# Side-chain swaps in a nanobody against prefoldin subunit 4

The site on prefoldin subunit 4 from Pucciniales is a largely helical surface where greasy side chains sit among amides and charges. A binder must cover the former without leaving the latter short of polar partners.

Target sequence: MRMLHSSAADEPEVEVNQADQANINRFSNLNVQYEELEAKLQAKKDELDYLSELETDLMMLDDDELVMYKLETSLVHMTPAKATELNERNQKKLSDTVDRLQADLEKCDEEMSQLKKLLYKKFGNTINLERNEPA

Starting nanobody: EVQLQESGGGLVQAGGSLRLSCAASGSLDNVFFEGWYRQAPGKQREVVAVIFTNGITLYVDSVKGRFTISRDNAKNTVYLQMNSLKPEDTAVYYCNVNFPSSGGRNEWGKGTLVTVSS

This is the structural model for those sequences.
């Protein structure tokens, strides 16, 4: 426990303990997770957009022509009907992934907000905590 | 809009020193904390040091006594003085500004490479 000289009224010394260090470490790890989740979510949304455009293109083809549809790393010849079926399955899987990533991002955001509140209460003494403006 | 520019990285021998700088362009209103993070190859990015607006600093245990974070408010610049560098300090170092609004609102620099040779 140490005493600090103050230029104003005596204010309590803000002691940094192991719990505080743990909280900032956890917050920092969540910061990194949030950035990674956000990037993954955007990439999956872009893929979903591509599949939606492809669905429209497939609907315009004659049933008697083969198309090349990407299956993992290979292009496979198939009917437009079969390609449409596979594309719809891929769209569903990708949409489910987007929903999961969105939920993970929200959980990450919630825990970060709780940690900010704790850290801000102890270490933030000059900011308008209750007046949040859109960033 | 805030943009962060790191500088001061490079190659240094073990036991040596480097001073990293992070200059901010734009408005830094309502900052919660500013900090330095690092990421070694194949590892997660980890906090190194943070400085809050009231001047309180926190350090990860592995750098306590060797690294010092400081802020020059007039220049909108945060520094990381790194002394007694070890090969395990080798990483890309990132500047970070965190805002008190809810969620994960952060601004990150592009990173500066620090390599500590034995």
């Amino acid at each position: 426990m140490r005493m600090l000289h103050s230029s104003a009224a005596d204010e309590p010394e803000v002691e940094v303990n192991q719990a505080d260090q743990a909280n900032i470490n956890r917050f920092s790890n969540l910061n990194v997770q949030y950035e990674e989740l956000e990037a993954k979510l955007q990439a999956k949304k872009d893929e979903l957009d591509y599949l939606s455009e492809l669905e429209t293109d497939l609907m315009m083809l004659d049933d008697d022509e083969l198309v090349m549809y990407k299956l993992e790393t290979s292009l496979v010849h198939m009917t437009p009907a079969k390609a449409t079926e596979l594309n719809e399955r891929n769209q569903k899987k990708l949409s489910d992934t987007v929903d999961r990533l969105q939920a993970d991002l929200e959980k990450c955001d919630e825990e970060m907000s709780q940690l900010k509140k704790l850290l801000y209460k102890k270490f933030g003494n000059t900011i308008n905590l209750e007046r949040n403006e859109p960033a | 809009e805030v943009q962060l520019q790191e500088s001061g990285g490079g190659l240094v021998q073990a036991g040596g020193s480097l001073r990293l700088s992070c200059a901010a362009s734009g408005s830094l209103d309502n900052v919660f904390f500013e900090g330095w993070y690092r990421q070694a190859p194949g590892k997660q990015r980890e906090v190194v040091a943070v400085i809050f607006t009231n001047g309180i600093t926190l350090y990860v245990d592995s750098v306590k006594g060797r690294f010092t974070i400081s802020r020059d408010n007039a220049k909108n610049t945060v520094y990381l003085q790194m002394n007694s560098l070890k090969p395990e300090d080798t990483a890309v170092y990132y500047c970070n500004v965190n805002f008190p609004s809810s969620g994960g609102r952060n601004e990150w620099g592009k990173g500066t490479l620090v390599t500590v040779s034995s």

All structures and binding changes here are computed, not measured. Numbering runs sequentially along each chain, without an antibody scheme. Each candidate is compared with the reference, the best design so far.

## G104Y

My guess from the modelling is that G104Y leaves binding unchanged. In CDR3, Tyr104 keeps glycine's backbone hydrogen bond to the target's Asp109, adds one to Asn31, and lies against Asn31, Tyr34 and Met112. The extra contact brings no evident gain, so glycine stays.

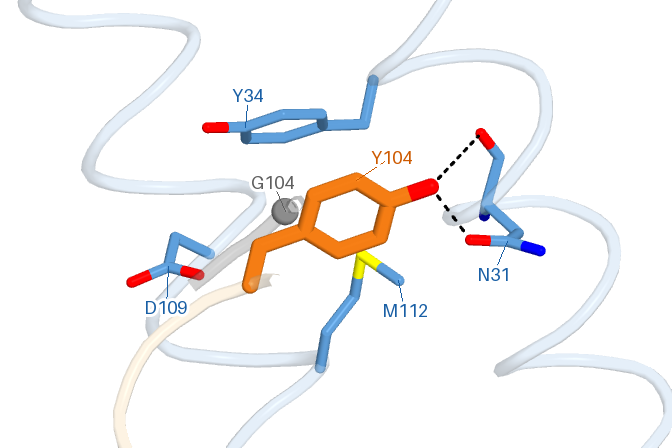
G104Y near the target's Asn31, Tyr34, Asp109 and Met112, with the old side chain gray, the new one orange and target residues blue. The close-ups each come from a single predicted structure, whose polar contacts are dashed; some don't hold up in repeat predictions, and the text doesn't count them.

## N106Q

N106Q seems inconsequential for predicted binding. Asn106 in CDR3 hydrogen-bonds to the target's Asn31, and the longer glutamine also reaches that residue's backbone and Glu35. Such bonds may merely replace those made with water. The swap is dropped.

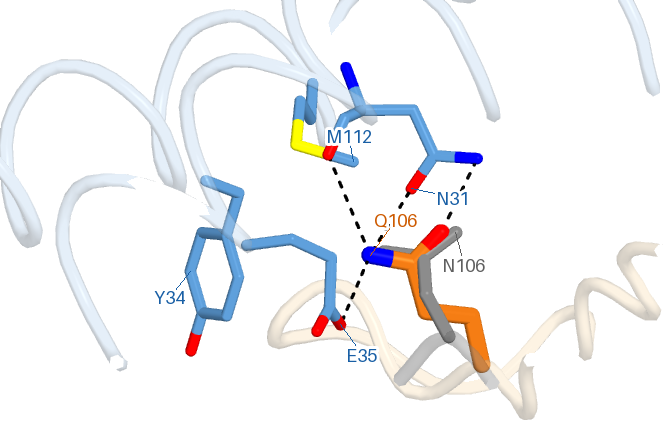
N106Q beside the target's Asn31, Tyr34, Glu35 and Met112.

## L58F

Predicted binding after L58F improves. Leu58 in CDR2 touches the target's Val16 and Ile24, whereas phenylalanine trades Val16 for Gln21 and keeps Ile24. The broad ring probably covers this helix face better, and the candidate becomes the reference.

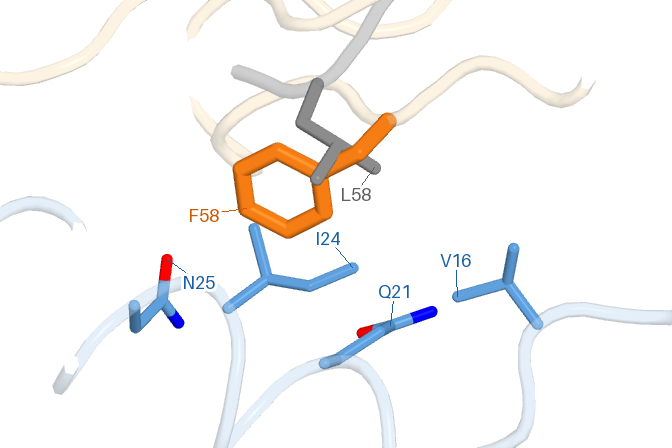
L58F with the target's Val16, Gln21, Ile24 and Asn25.

## T53I/G103D

The T53I/G103D variant is expected to keep the reference's affinity. Ile53 in CDR2 settles against the target's Gly124, which threonine only grazes. The pose shifts and the binder's Pro100 meets Tyr120, but CDR3 loses its backbone bonds from position 103 to Ser113 and from 104 to Asp109. Gains and losses may cancel, and neither swap is kept.

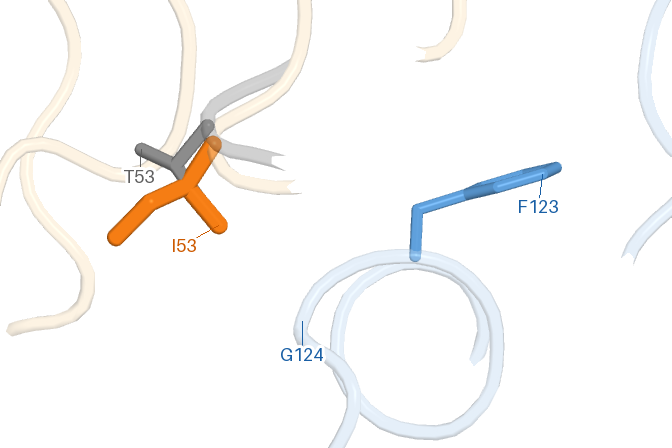
T53I next to the target's Phe123 and Gly124.

## N96Y

With N96Y, the binder is predicted to bind less readily. Asn96, at the base of CDR3, hydrogen-bonds to the target's Asn31. The variant cannot be placed reliably, so I can only infer that a ring is too bulky for this polar contact. Asparagine stays.

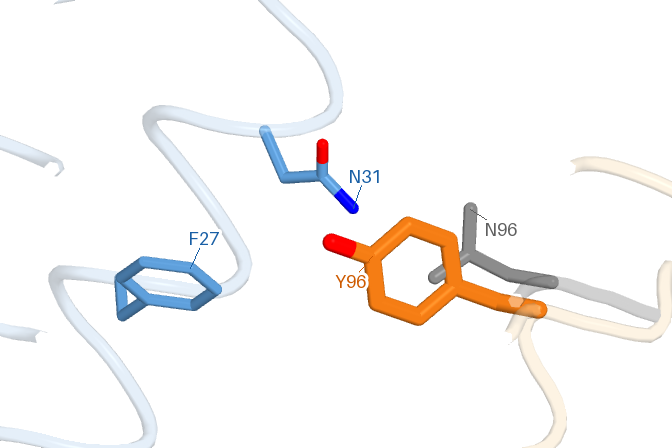
N96Y near the target's Phe27 and Asn31.

## V50P/G103F

Take V50P/G103F, which hurts modelled binding. Val50 in CDR2 has no persistent target contact, while Gly103 bonds through its backbone to the target's Ser113. No dependable pose emerges. Proline could distort the strand, or phenylalanine could crowd the loop, and both are discarded.

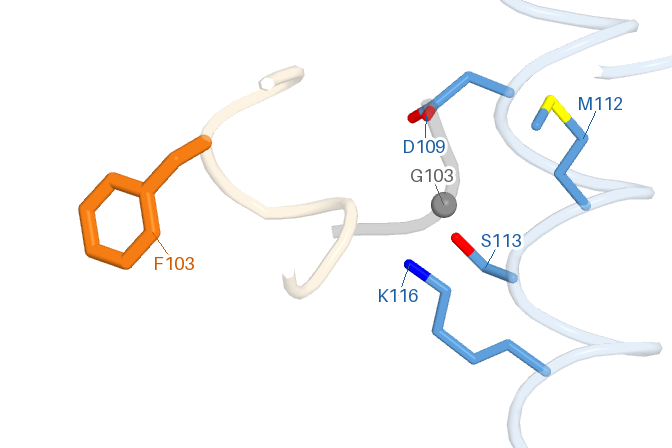
G103F overlaid on the earlier pose, with the target's Asp109, Met112, Ser113 and Lys116.

## F52Y/N98G

The prediction is that F52Y/N98G greatly weakens binding. Phe52 in CDR2 rests on the target's Ile24 and Phe123, and Asn98 in CDR3 touches Phe27 and hydrogen-bonds to Lys116. Adding a hydroxyl at a greasy contact and removing the amide could each be costly, but the variant's pose is too uncertain to say. The reference stands.

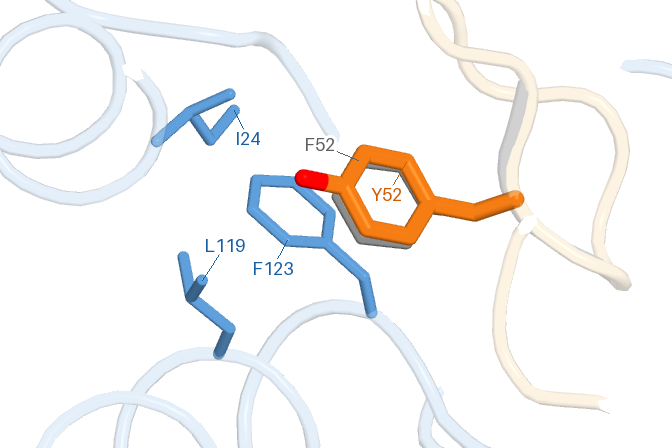
F52Y overlaid on the earlier pose, with the target's Ile24, Leu119 and Phe123.

## G104L

G104L appears to make no difference to computed binding. Leucine leans on the target's Tyr34 and Asp109 in place of glycine's backbone bond. The binder's Pro100 gains Tyr120, while its Gly103 and Trp108 lose hydrogen bonds to Ser113 and Glu35. This looks like an even trade and is not adopted.

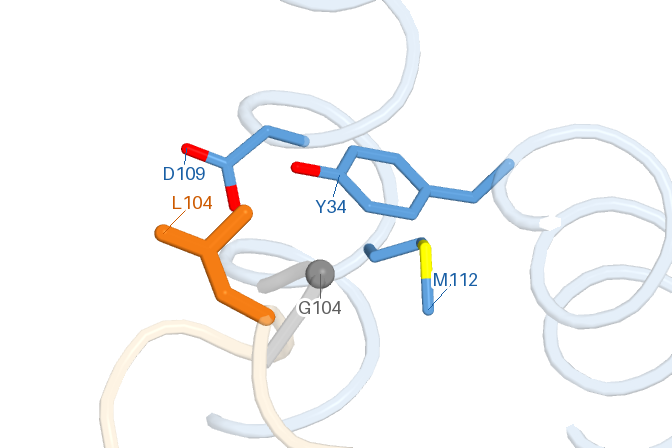
G104L among the target's Tyr34, Asp109 and Met112.

## G103Q/G104V

Modelled binding after G103Q/G104V remains comparable. Gln103 gives up the backbone bond to the target's Ser113 and only brushes Asp109. Val104 keeps its bond to Asp109 and adds packing there and on Tyr34 and Met112. Position 104 seems to accept bulk without rewarding it, so both glycines stay.

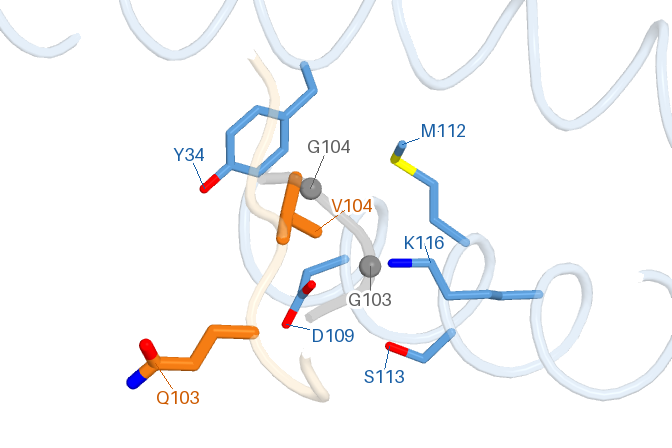
G103Q/G104V with the target's Tyr34, Asp109, Met112, Ser113 and Lys116.

## S102G/N106G

The S102G/N106G variant is predicted to gain affinity. Ser102 only skims the target's Ser113 and Lys116, Asn106 bonds to Asn31, and neither new glycine makes steady contact. The pose shifts, however: the binder's Arg105 forms a salt bridge with Glu38 and Pro100 meets Tyr120, while Gly103 and Trp108 lose their bonds to Ser113 and Glu35. A more pliable CDR3 may seat better, though neither swap can be credited alone. This becomes the reference.

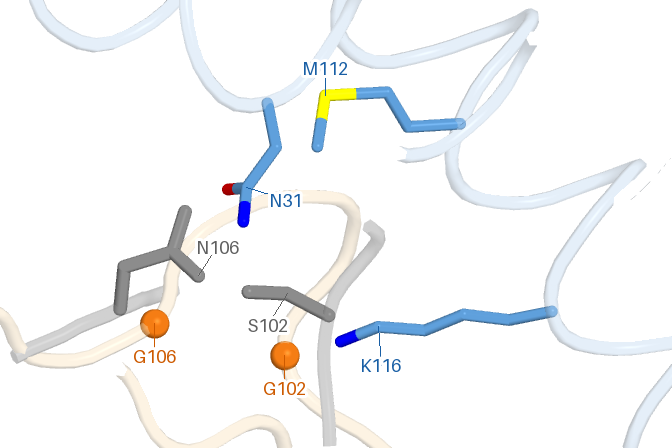
S102G/N106G near the target's Asn31, Met112 and Lys116.

## N98W/F99L

Carrying N98W/F99L, the binder is expected to bind less readily. Asn98 lies against the target's Phe27 and Lys116. Tryptophan keeps Phe27 and reaches Met112 and Asn31, hydrogen-bonding to the latter, but leaves Lys116. Leu99 preserves phenylalanine's backbone bond to that lysine. The contacts give no clear cause for the decline, and neither swap is kept.

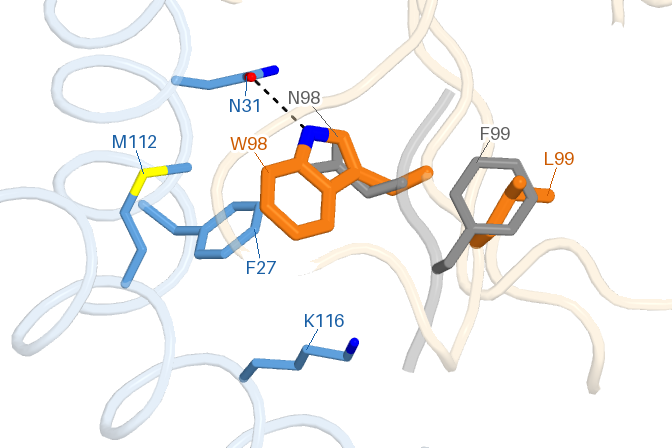
N98W/F99L with the target's Phe27, Asn31, Met112 and Lys116.

## F32G/F58I

Consider F32G/F58I, which badly hurts predicted binding. Phe32 in CDR1 covers the target's Leu119 and Tyr120, and Phe58 covers Gln21 and Ile24. The variant has no trustworthy pose. Removing both rings plausibly costs too much buried surface, though their shares cannot be separated. Both rings stay.

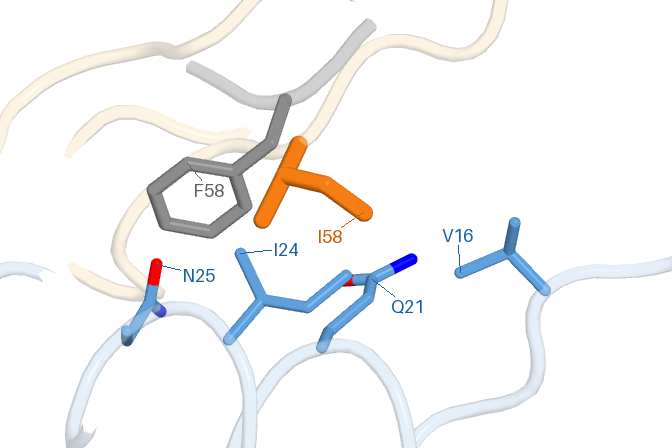
F58I beside the target's Val16, Gln21, Ile24 and Asn25.

## R105F

My reading of the model is that R105F leaves binding unchanged. Arg105 in CDR3 lies on the target's Tyr34 and pairs with Glu38, and phenylalanine holds neither. In the shifted pose, the binder's Gly102 and Gly103 gain backbone bonds to Lys116 and Asp109, and Trp108 meets Val32. These may offset the lost salt bridge. Arginine is retained.

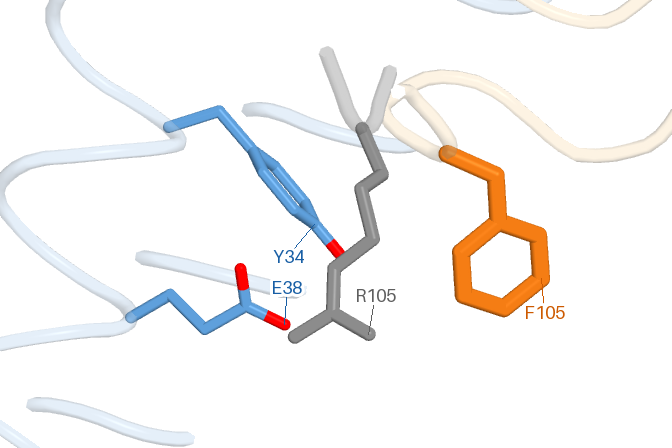
R105F near the target's Tyr34 and Glu38.

## I56G/N98F

I56G/N98F seems strongly unfavorable to predicted binding. Gly56 in CDR2 loses isoleucine's hold on the target's Phe123. Phe98 adds Asn31 and Met112 to its contacts, but the pose moves, and the binder's Phe99 and Gly103 lose backbone bonds to Lys116 while Pro100 gains one. Either the lost packing or the disturbed loop could be responsible. The reference stands.

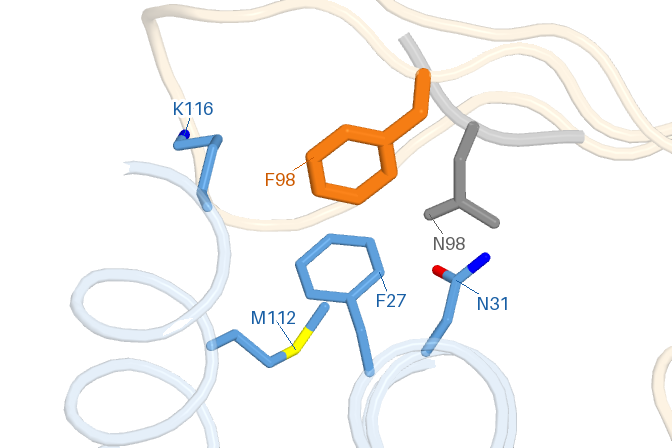
N98F among the target's Phe27, Asn31, Met112 and Lys116.

## F33V/T53S

Computed binding after F33V/T53S improves. Val33 in CDR1 touches the target's Phe27 as phenylalanine does, and Ser53, like threonine, only brushes the region around Phe123. The framework's Trp108 gains contact with Val32. Smaller side chains may let the surfaces settle together, but the contacts explain little. The pair is carried forward.

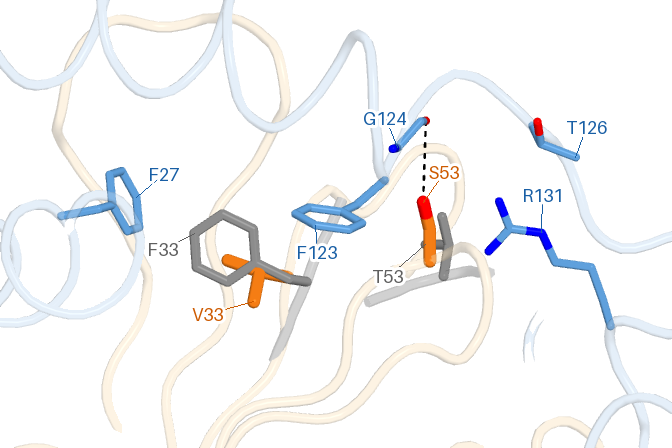
F33V/T53S, with the old binder overlaid on the new pose, near the target's Phe27, Phe123 and Gly124.

## F58L/N98F

The F58L/N98F variant is expected to lose much affinity. In the reference, Phe58 spans the target's Gln21, Ile24 and Asn25, while Asn98 touches Phe27 and hydrogen-bonds to Asn31 and Lys116. No reliable pose is found. Leucine already ranks below phenylalanine at 58, and a phenyl ring at 98 cannot make the amide's bonds, so both may contribute. Neither is kept.

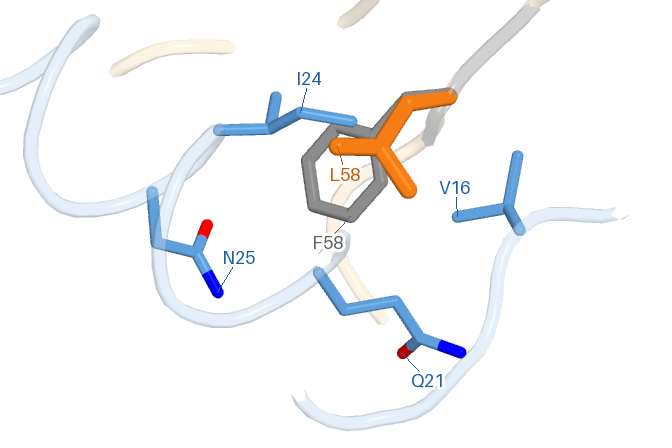
F58L overlaid on the earlier pose, with the target's Val16, Gln21, Ile24 and Asn25.

## G55D/I56K

With G55D/I56K, the binder is predicted to bind far less readily. Gly55 makes no lasting target contact, but Ile56 sits against the target's Pro12 and Phe123. The variant's placement is uncertain. Lysine's charge may suit that greasy patch poorly, or aspartate may strain the CDR2 turn. Both are dropped.

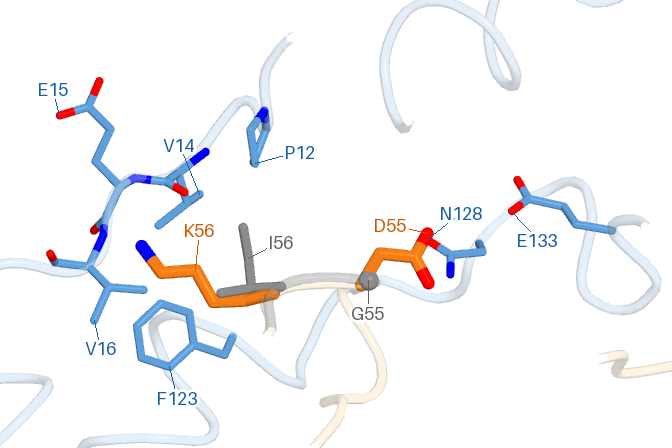
G55D/I56K overlaid on the earlier pose, with the target's Pro12, Val14, Phe123 and Glu133.

## What this target wants

The best design carries F33V/T53S/L58F/S102G/N106G. It is predicted to bind far better than the start, with moderate confidence in the modelled interface.

Final sequence: EVQLQESGGGLVQAGGSLRLSCAASGSLDNVFVEGWYRQAPGKQREVVAVIFSNGITFYVDSVKGRFTISRDNAKNTVYLQMNSLKPEDTAVYYCNVNFPSGGGRGEWGKGTLVTVSS

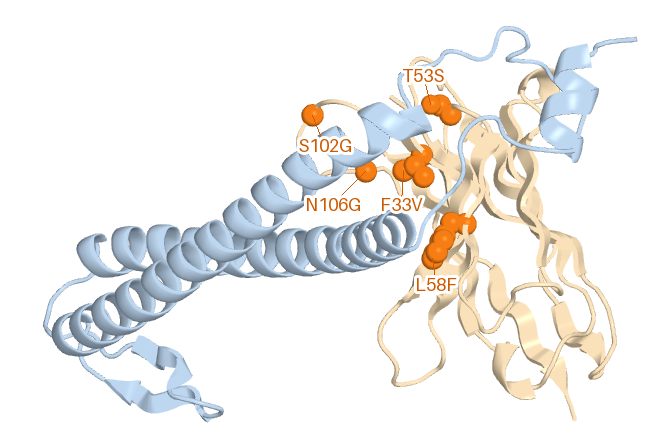
The whole final complex, with the target pale blue, the binder pale orange and side chains that differ from the start as orange spheres.

The predictions favor hydrophobic cover from CDR1 and CDR2: Phe32 on the target's Leu119 and Tyr120, Phe52 on Ile24 and Phe123, Ile56 on Pro12 and Phe123, and Phe58 on Gln21, Ile24 and Asn25. Of these, only Phe58 is supported by a single swap. The framework's Tyr37, Arg45, Val47 and Trp108 add contacts along the helix from Ser28 to Glu35.

In CDR3, the predictions favor compact amides at 96 and 98, facing the target's Asn31 and Lys116, and a glycine-rich loop that offers its backbone to Lys116 and Asp109. Smaller residues do well as pairs at 33 and 53 and at 102 and 106. Bulk at 104 buys nothing, and Arg105's salt bridge appears replaceable.

The changes to avoid are rings at 96 or 98 and swaps that strip or add polarity to the hydrophobic contacts, although most of that evidence comes from paired swaps.